The starting design was a 66-residue minibinder against the divalent-cation tolerance protein CutA from Pirellulaceae. Its helices lay against a largely hydrophobic target helix, while its N-terminal tail and the start of its first helix made backbone hydrogen bonds to neighbouring target loops.

The target sequence: MNPLGVRCANLQNRSVLNGDPTSFAETHTRSRVRIPNQSSRLSKGAARWRFFLILEVFDSMSQAIVVQTTISSSANAEKLAETIIQHAQGACVQIVGPMISVYKWQGTIQKEEEFLVSIKTTSQAFPSLAELIRQHHTYDVPEIIAIPIVDGSSEYLEWVAQSVT

The starting binder: QNIVLSASRRRQFSDAIASGREADMERFIAHLRSSGDRDDLALARLLERIMGMTEEEERRFARERQ

Modelled complex:
Amino acid sequence: MNPLGVRCANLQNRSVLNGDPTSFAETHTRSRVRIPNQSSRLSKGAARWRFFLILEVFDSMSQAIVVQTTISSSANAEKLAETIIQHAQGACVQIVGPMISVYKWQGTIQKEEEFLVSIKTTSQAFPSLAELIRQHHTYDVPEIIAIPIVDGSSEYLEWVAQSVT
Amino acid sequence: QNIVLSASRRRQFSDAIASGREADMERFIAHLRSSGDRDDLALARLLERIMGMTEEEERRFARERQ
């Protein structure tokens, strides 16, 4: 029914993949830090270097995230999941389905069976993971989104970090 | 180098940075130490080293980055 594999919220006129995923991931990570003005109550010049070092530490850290994509068959979902784990770009991949995707295509409402691929990973891994997904996906413009993990048990989040290169 | 923080922890860290107050950063560090989490403790130790740096140590660090 949808030969290009486009889904909800996809740009149907696009035949090329999205721009640089690194750009997107960096924007999400770095946009959460507001730069304080120079008159904030860090002490004089020496404190300014401590501030910049602290900001660099903050910028160097990953955030735990869930990356989601969808795929049309369970066999392809399993193959993609194994590839992600083998490349250490995700700590855990969960496949959920079958599910029904509902979207508008060429003026009509479509209903298609799909499988959700949900990946526990880090923000630092996202550019490499997104590229890996594109390379092994069957769709021209696959859904690839990152959802921040707002909180989690410390032991679990530590395991995620240790499992991802 | 692979310290991973939850979004909640990252927000607490960014708030302490944005306030510009050493007391707020010290409070965040104390919070990290109270958790017992390996990544939180590693971050706390790193931040304590930075907060305790002398002016001379900061200048040496700055030169190495040029």
């Amino acid at each position: 029914m949808n030969p290009l594999g486009v889904r909800c919220a996809n740009l149907q006129n696009r035949s090329v993949l999205n721009g640089d995923p690194t750009s997107f991931a960096e924007t999400h990570t770095r946009s959460r830090v507001r730069i304080p003005n120079q008159s904030s109550r860090l002490s004089k010049g020496a404190a300014r270097w401590r501030f910049f070092l602290i900001l660099e530490v903050f910028d160097s850290m990953s955030q735990a995230i869930v990356v989601q994509t969808t795929i049309s068959s369970s066999a392809n979902a399993e193959k993609l999941a194994e590839t992600i784990i083998q490349h250490a770009q995700g700590a855990c991949v969960q496949i959920v389905g079958p599910m029904i995707s509902v979207y508008k295509w060429q003026g009509t409402i479509q209903k298609e069976e799909e499988f959700l691929v949900s990946i526990k990973t880090t923000s630092q891994a996202f550019p490499s993971l997104a590229e890996l997904i594109r390379q092994h996906h069957t769709y021209d413009v696959p859904e690839i989104i990152a959802i921040p993990i707002v909180d989690g048990s410390s032991e679990y989040l530590e395991w995620v970090a240790q499992s991802v290169t | 180098q692979n310290i991973v923080l939850s979004a909640s922890r990252r927000r607490q860290f960014s708030d302490a940075i944005a306030s510009g107050r050493e007391a707020d950063m010290e409070r965040f560090i104390a919070h990290l130490r109270s958790s017992g989490d390996r990544d939180d403790l590693a971050l706390a130790r790193l931040l304590e080293r930075i907060m305790g740096m002398t002016e001379e140590e900061e200048r040496r660090f700055a030169r190495e980055r040029q």

All structures and binding outcomes here came from computation, with nothing measured.

Binder Phe13, Ile17 and Ile50 covered the target helix between Arg50 and Phe58, and binder Val4 nestled beside target Ala64 and Ala161. Each step edited the best design so far, the parent.

The first step, Leu5Gln/Met51Glu, left computed binding about level. Binder Gln5 still touched target Met61 and bonded through its backbone to Ser62, adding a bond to Ala64. Binder Glu51 kept the backbone hydrogen bond to target Arg50. Backbone bonds can survive a change of side chain, which probably explained the tolerance. The starting design remained the parent.

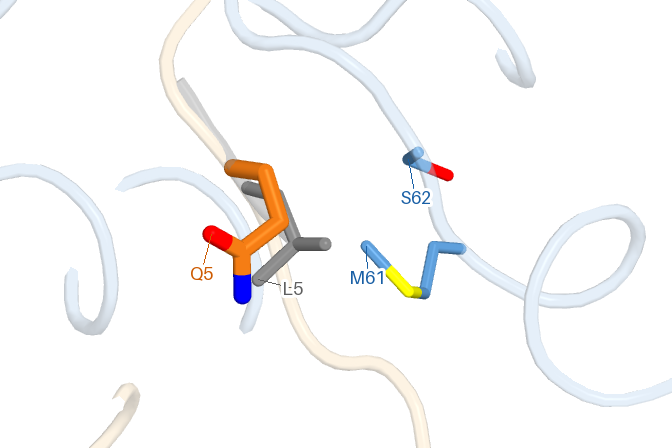
Leu5Gln beside target Met61 and Ser62, with the old side chain gray, the new one orange and target residues blue. These views use one predicted model apiece and draw its polar contacts as dashes; the text goes by what most predictions agree on, which may be fewer bonds.

Glu22Gln/Ile50Asp ranked lower. Binder Glu22 had formed a salt bridge with target Arg50, and binder Ile50 had rested against target Arg50, Leu53 and Ile54. The variant could not be placed reliably. Burying a carboxylate among hydrocarbons was a plausible cost, though neutralizing Glu22 may have contributed.

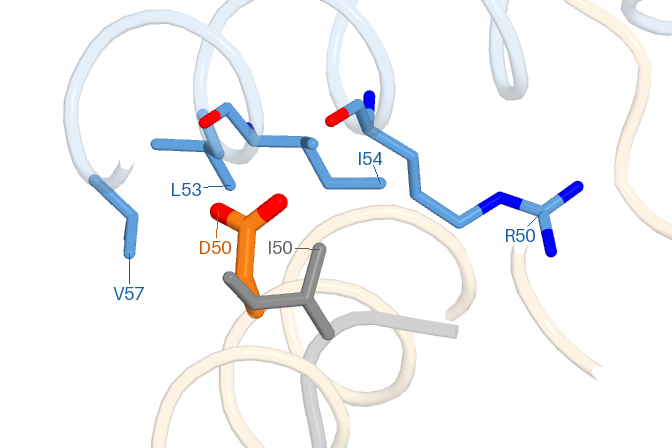
Ile50Asp overlaid on the parent's pose, near target Arg50, Leu53, Ile54 and Val57.

With Ser8Arg/Glu58Leu, computed binding went up. Binder Arg8 retained the backbone bond to target Val150 and added a salt bridge to Asp151. Binder position 58, in the fourth helix, gave up its salt bridge to target Arg50 and its contact with Trp49, and now lay against Leu42, Ala46 and Arg50 in a shifted pose. Either the new charge pair or the nonpolar packing could have helped. Both edits passed into the new parent.

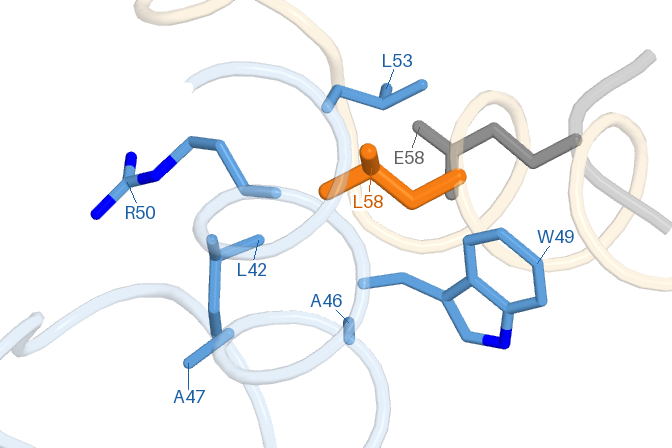
Glu58Leu among target Leu42, Ala46, Trp49 and Arg50.

Asp37Asn/Leu47Ile ranked alongside that parent and was not kept. Binder loop residue 37 still touched target Ser154, and binder residue 47, in the third helix, still met target Ile54. The pose moved, but these similarly sized replacements apparently did the same jobs.

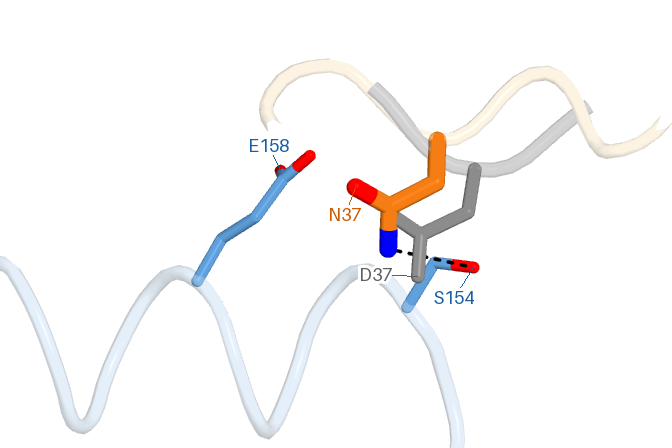
Asp37Asn near target Ser154 and Glu158.

Val4Gln/Glu55Gln was inferior by the score. Binder Val4 had fitted among target Ser62, Gln63, Ala64, Thr122 and Ala161, whereas glutamine offered only a hydrogen bond to Ser62. Binder residue 55 lost its hydrogen bonds to target Ser43, and binder Arg8 lost its salt bridge. A long polar side chain may have unseated the tail, although the edits were not separated.

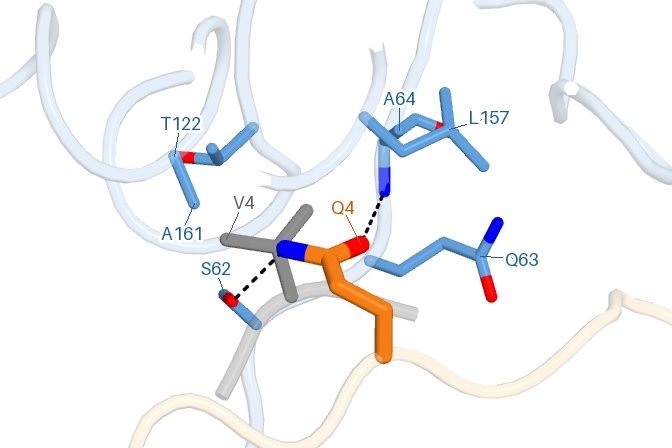
Val4Gln beside target Ser62, Ala64, Thr122 and Ala161.

Met51Phe/Leu58Ile sent computed binding down. Binder Phe51 reached target Ile35 and Ile54 but lacked methionine's backbone bond to Arg50. Binder Ile58 exchanged target Leu42 and Ala46 for Trp49. The bulky ring or isoleucine's branching near the backbone might have forced a poorer fit.

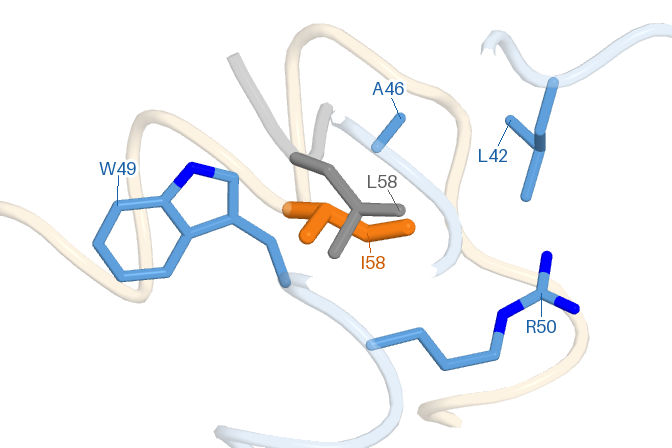
Leu58Ile near target Leu42, Ala46, Trp49 and Arg50, with the parent overlaid on the new pose.

Ser6Ile/Phe61Leu made little difference to the ranking, so the parent stood. Binder residue 6 traded a hydrogen bond to the backbone of target Val150 for packing against Val150 and Asp151, perhaps an even exchange. The smaller binder Leu61 kept target Leu53 but no longer reached Trp49.

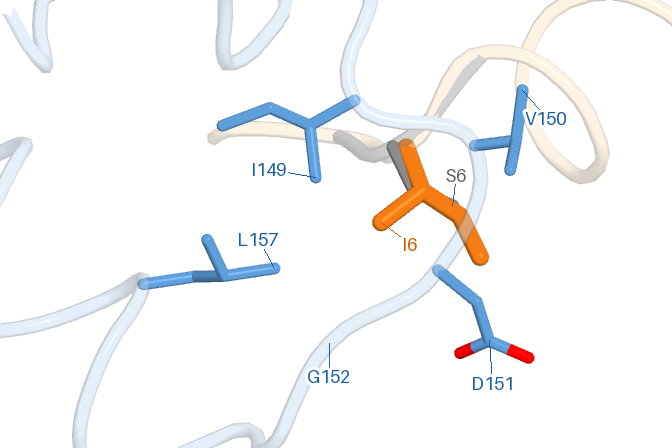
Ser6Ile beside target Val150 and Asp151.

Ala7Tyr/Arg8Lys/Leu43Val ranked far lower. Binder Tyr7 leaned on target Val150 and Asp151 without alanine's backbone bond to Ile149. Binder Lys8, though still positive, held neither arginine's salt bridge nor its backbone bond, while binder Val43 kept the contact with target Met61. The tail also loosened, suggesting trouble at the start of the first helix, where tyrosine may have been too large.

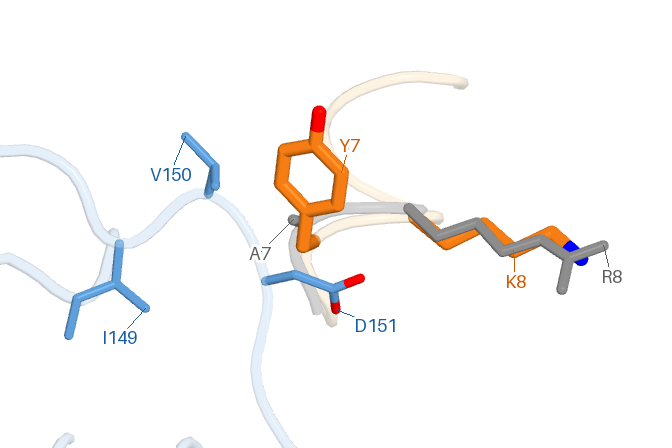
Ala7Tyr/Arg8Lys near target Ile149, Val150 and Asp151, with the parent overlaid on the new pose.

After Val4Pro/Glu22Lys/Phe61Leu, computed binding went down sharply. No dependable pose emerged, leaving only the old contacts as clues. Proline could have distorted the tail where valine had fitted beside target Ala64, and lysine put a positive charge where glutamate had paired with target Arg50. Leucine removed a ring that had touched target Trp49 and Leu53.

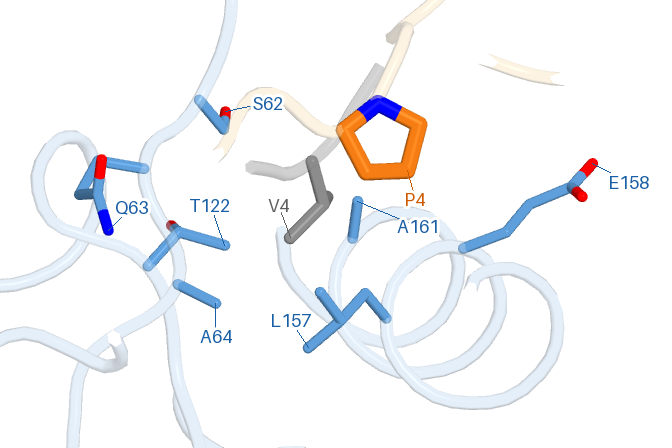
Val4Pro with target Ser62, Gln63, Ala64 and Ala161.

Val4Thr, on its own, was inferior by the score. Threonine hydrogen-bonded to target Ser62 and still touched Ala161, but lost Gln63, Ala64 and Thr122. As the pose shifted, binder Leu5 and Ser6 lost hydrogen bonds and Arg8 its salt bridge. Threonine has nearly valine's shape, with a hydroxyl replacing a methyl, so this site appeared to prefer a nonpolar group.

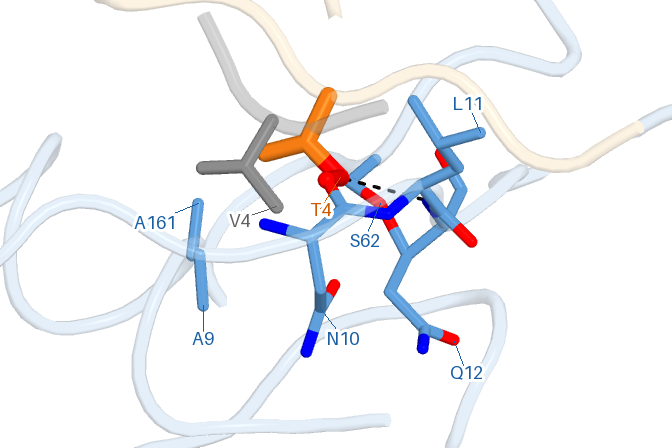
Val4Thr with target Ala9 to Gln12, Ser62 and Ala161, and the parent overlaid on the new pose.

Phe61Leu alone ranked about even and was not adopted. Phenylalanine had contacted target Trp49 and Leu53, while leucine merely grazed Leu53. The ring thus seemed dispensable, pointing to Val4Pro, Glu22Lys or both as the cause of the earlier steep fall.

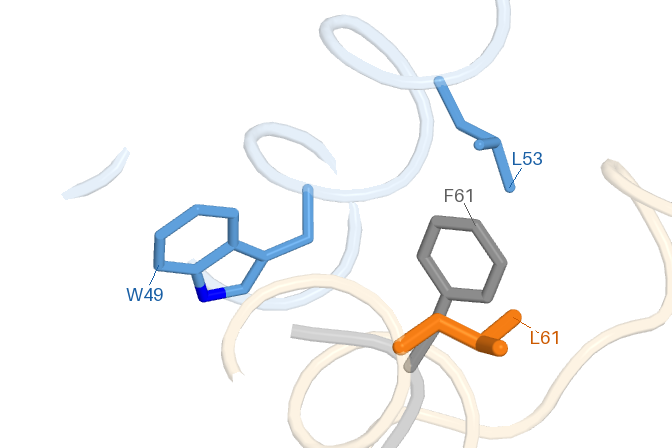
Phe61Leu beside target Trp49 and Leu53.

Computed binding went down with Gln1Met/Ala7Asp. Binder residue 1, previously just brushing target Ser60, now met Val57 and Met61. Binder Asp7 kept the backbone bond to target Ile149 and added bonds to Gln63 and Val150. These gains did not explain the decline. Stripping water from aspartate may have been costly, and binder Glu55 also lost its hold on target Ser43.

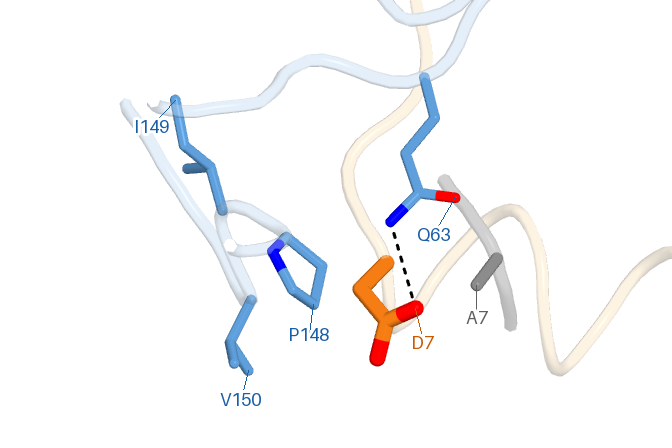
Ala7Asp among target Gln63, Pro148, Ile149 and Val150.

Arg10Met/Leu58Met/Ala62Tyr proved superior by the score and became the parent. Binder Met10 lay against target Phe58 and Met61, giving up arginine's hydrogen bond to the Met61 backbone. Binder Met58 left target Leu42 and gained Trp49 and Leu53. Binder Tyr62 spread over target Trp49, Phe52 and Leu53, where alanine had reached only Trp49. Broader cover of the hydrophobic helix was a likely benefit, though no single edit could claim it.

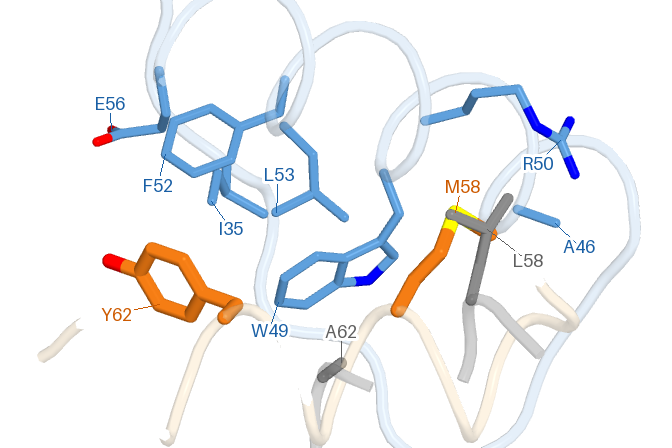
Leu58Met/Ala62Tyr against target Ala46, Trp49, Arg50, Phe52 and Leu53.

Ala7Pro/Met10Gln/Glu22Lys ranked far lower than this parent. Binder Pro7, having no amide hydrogen, touched target Asp151 and Leu157 but lacked the backbone bond to Ile149. Binder Gln10 only skimmed target Phe58 and lost Met61, and binder Lys22 could not pair with target Arg50. Binder Val4 also shed contacts. Any of the edits might have started the disruption.

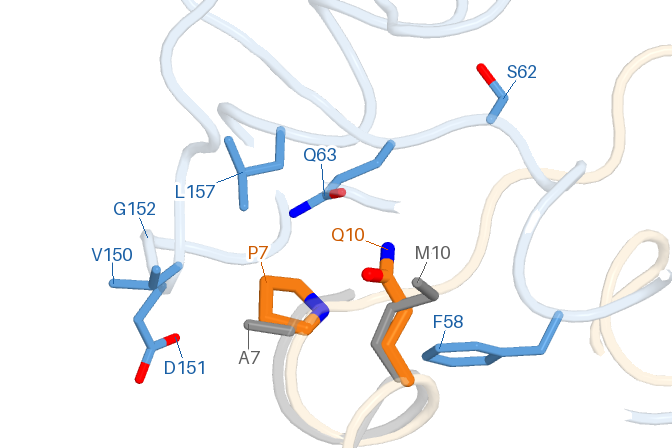
Ala7Pro/Met10Gln near target Phe58, Gln63, Asp151 and Leu157, with the parent overlaid on the new pose.

Gly36Asp left computed binding essentially unchanged, and the parent stayed. In this binder loop, glycine had made no lasting contact, whereas aspartate hydrogen-bonded to target Ser154. The bond perhaps did little more than replace bonds to water.

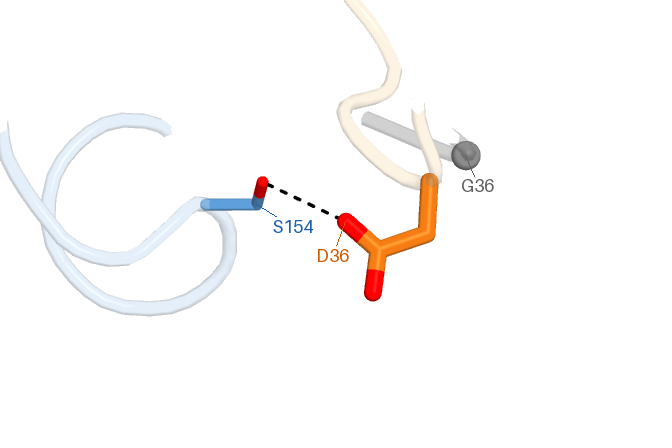
Gly36Asp beside target Ser154, with the parent overlaid on the new pose.

Asp37Asn, this time alone, ranked higher and was carried forward. Binder Asp37 had hydrogen-bonded to target Ser154 but sat close to the negative Glu158. Asparagine still touched Ser154, without that bond, and presumably relieved the repulsion. That close approach of charges had not been evident in the parent of Asp37Asn/Leu47Ile, which might explain the earlier tie, as might the accompanying edit.

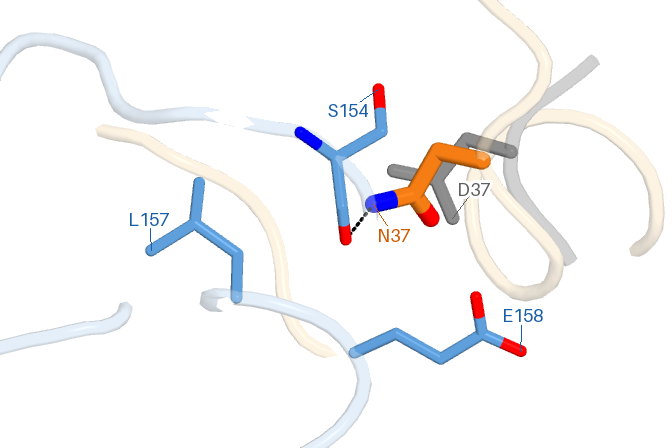
Asp37Asn with target Ser154, Leu157 and Glu158.

With Gly36Asp/Met58Leu, computed binding went up, giving a new parent. Binder Asp36 again gained a bond to target Ser154. Binder Leu58 returned to target Leu42, keeping Ala46 and Arg50 and releasing Trp49 and Leu53, while binder Glu55 regained its bond to the backbone of target Ser43. Aspartate may have suited the loop better beside a neutral Asn37, or leucine may have fitted better with binder Tyr62 covering target Trp49.

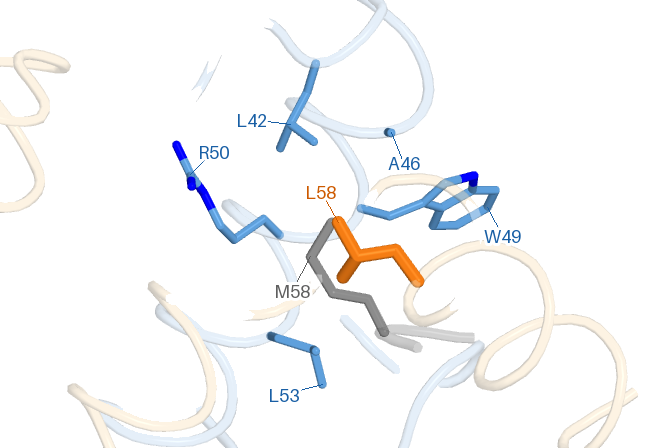
Met58Leu among target Leu42, Ala46, Trp49 and Arg50, with the parent overlaid on the new pose.

Ile3Leu/Leu46Phe was comparable by the score and was set aside. Binder Leu3 preserved the contact with target Met61 and the backbone bond to Ser62. Binder residue 46 lost its contact with target Val57, apparently at little cost.

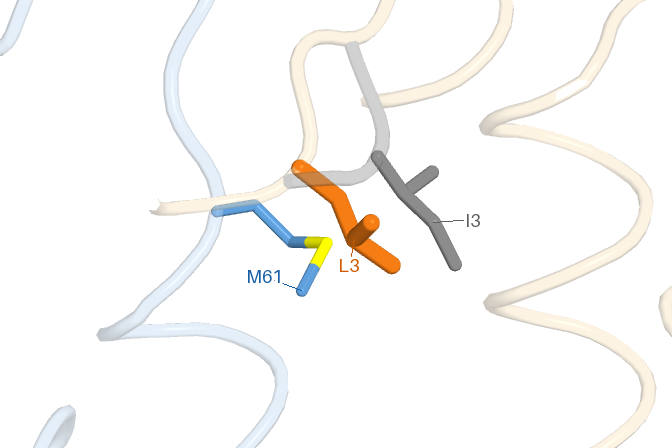
Ile3Leu beside target Met61.

The best design therefore carried Ser8Arg/Arg10Met/Gly36Asp/Asp37Asn/Glu58Leu/Ala62Tyr. It ranked far higher than the start, with a confidently predicted interface.

Its sequence: QNIVLSARRMRQFSDAIASGREADMERFIAHLRSSDNRDDLALARLLERIMGMTEEELRRFYRERQ

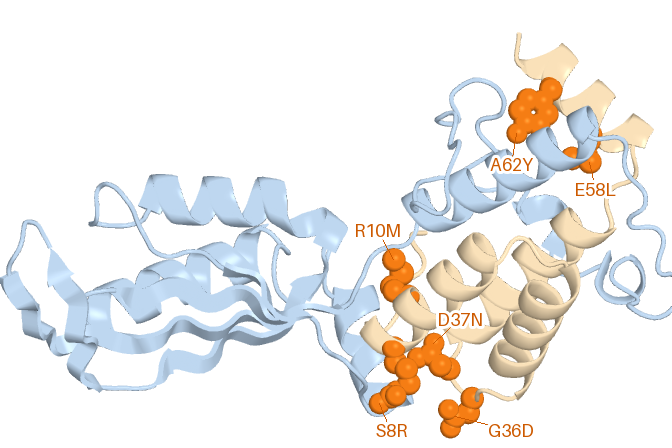
The final complex, with the target pale blue, the binder pale orange and side chains that differ from the start as orange spheres.

What did this target want from a binder? The predictions favored an N-terminal segment bonded through its backbone to target Ser62, Ala64, Ile149 and Val150. That segment did best with nonpolar valine at binder position 4, small alanine at 7 and arginine at 8 facing target Asp151. Of these preferences, only valine's was tested alone.

Along the target helix, they favored hydrophobic cover from binder Met10, Phe13, Ile17, Ile50 and Leu58, with aromatic Tyr62 on target Trp49. Around that core, binder Glu22 paired with target Arg50, binder Glu55 bonded to target Ser43, and binder Asp36 bonded to target Ser154. A neutral amide was preferred at binder position 37, near target Glu158.

Binder positions 3, 5, 6, 46, 47 and 61 tolerated the replacements tried. The predictions argued against polar side chains at binder position 4 and, less certainly because the edits came in groups, against proline at 4 or 7, bulk or charge at 7, lysine at 22 and aspartate at 50.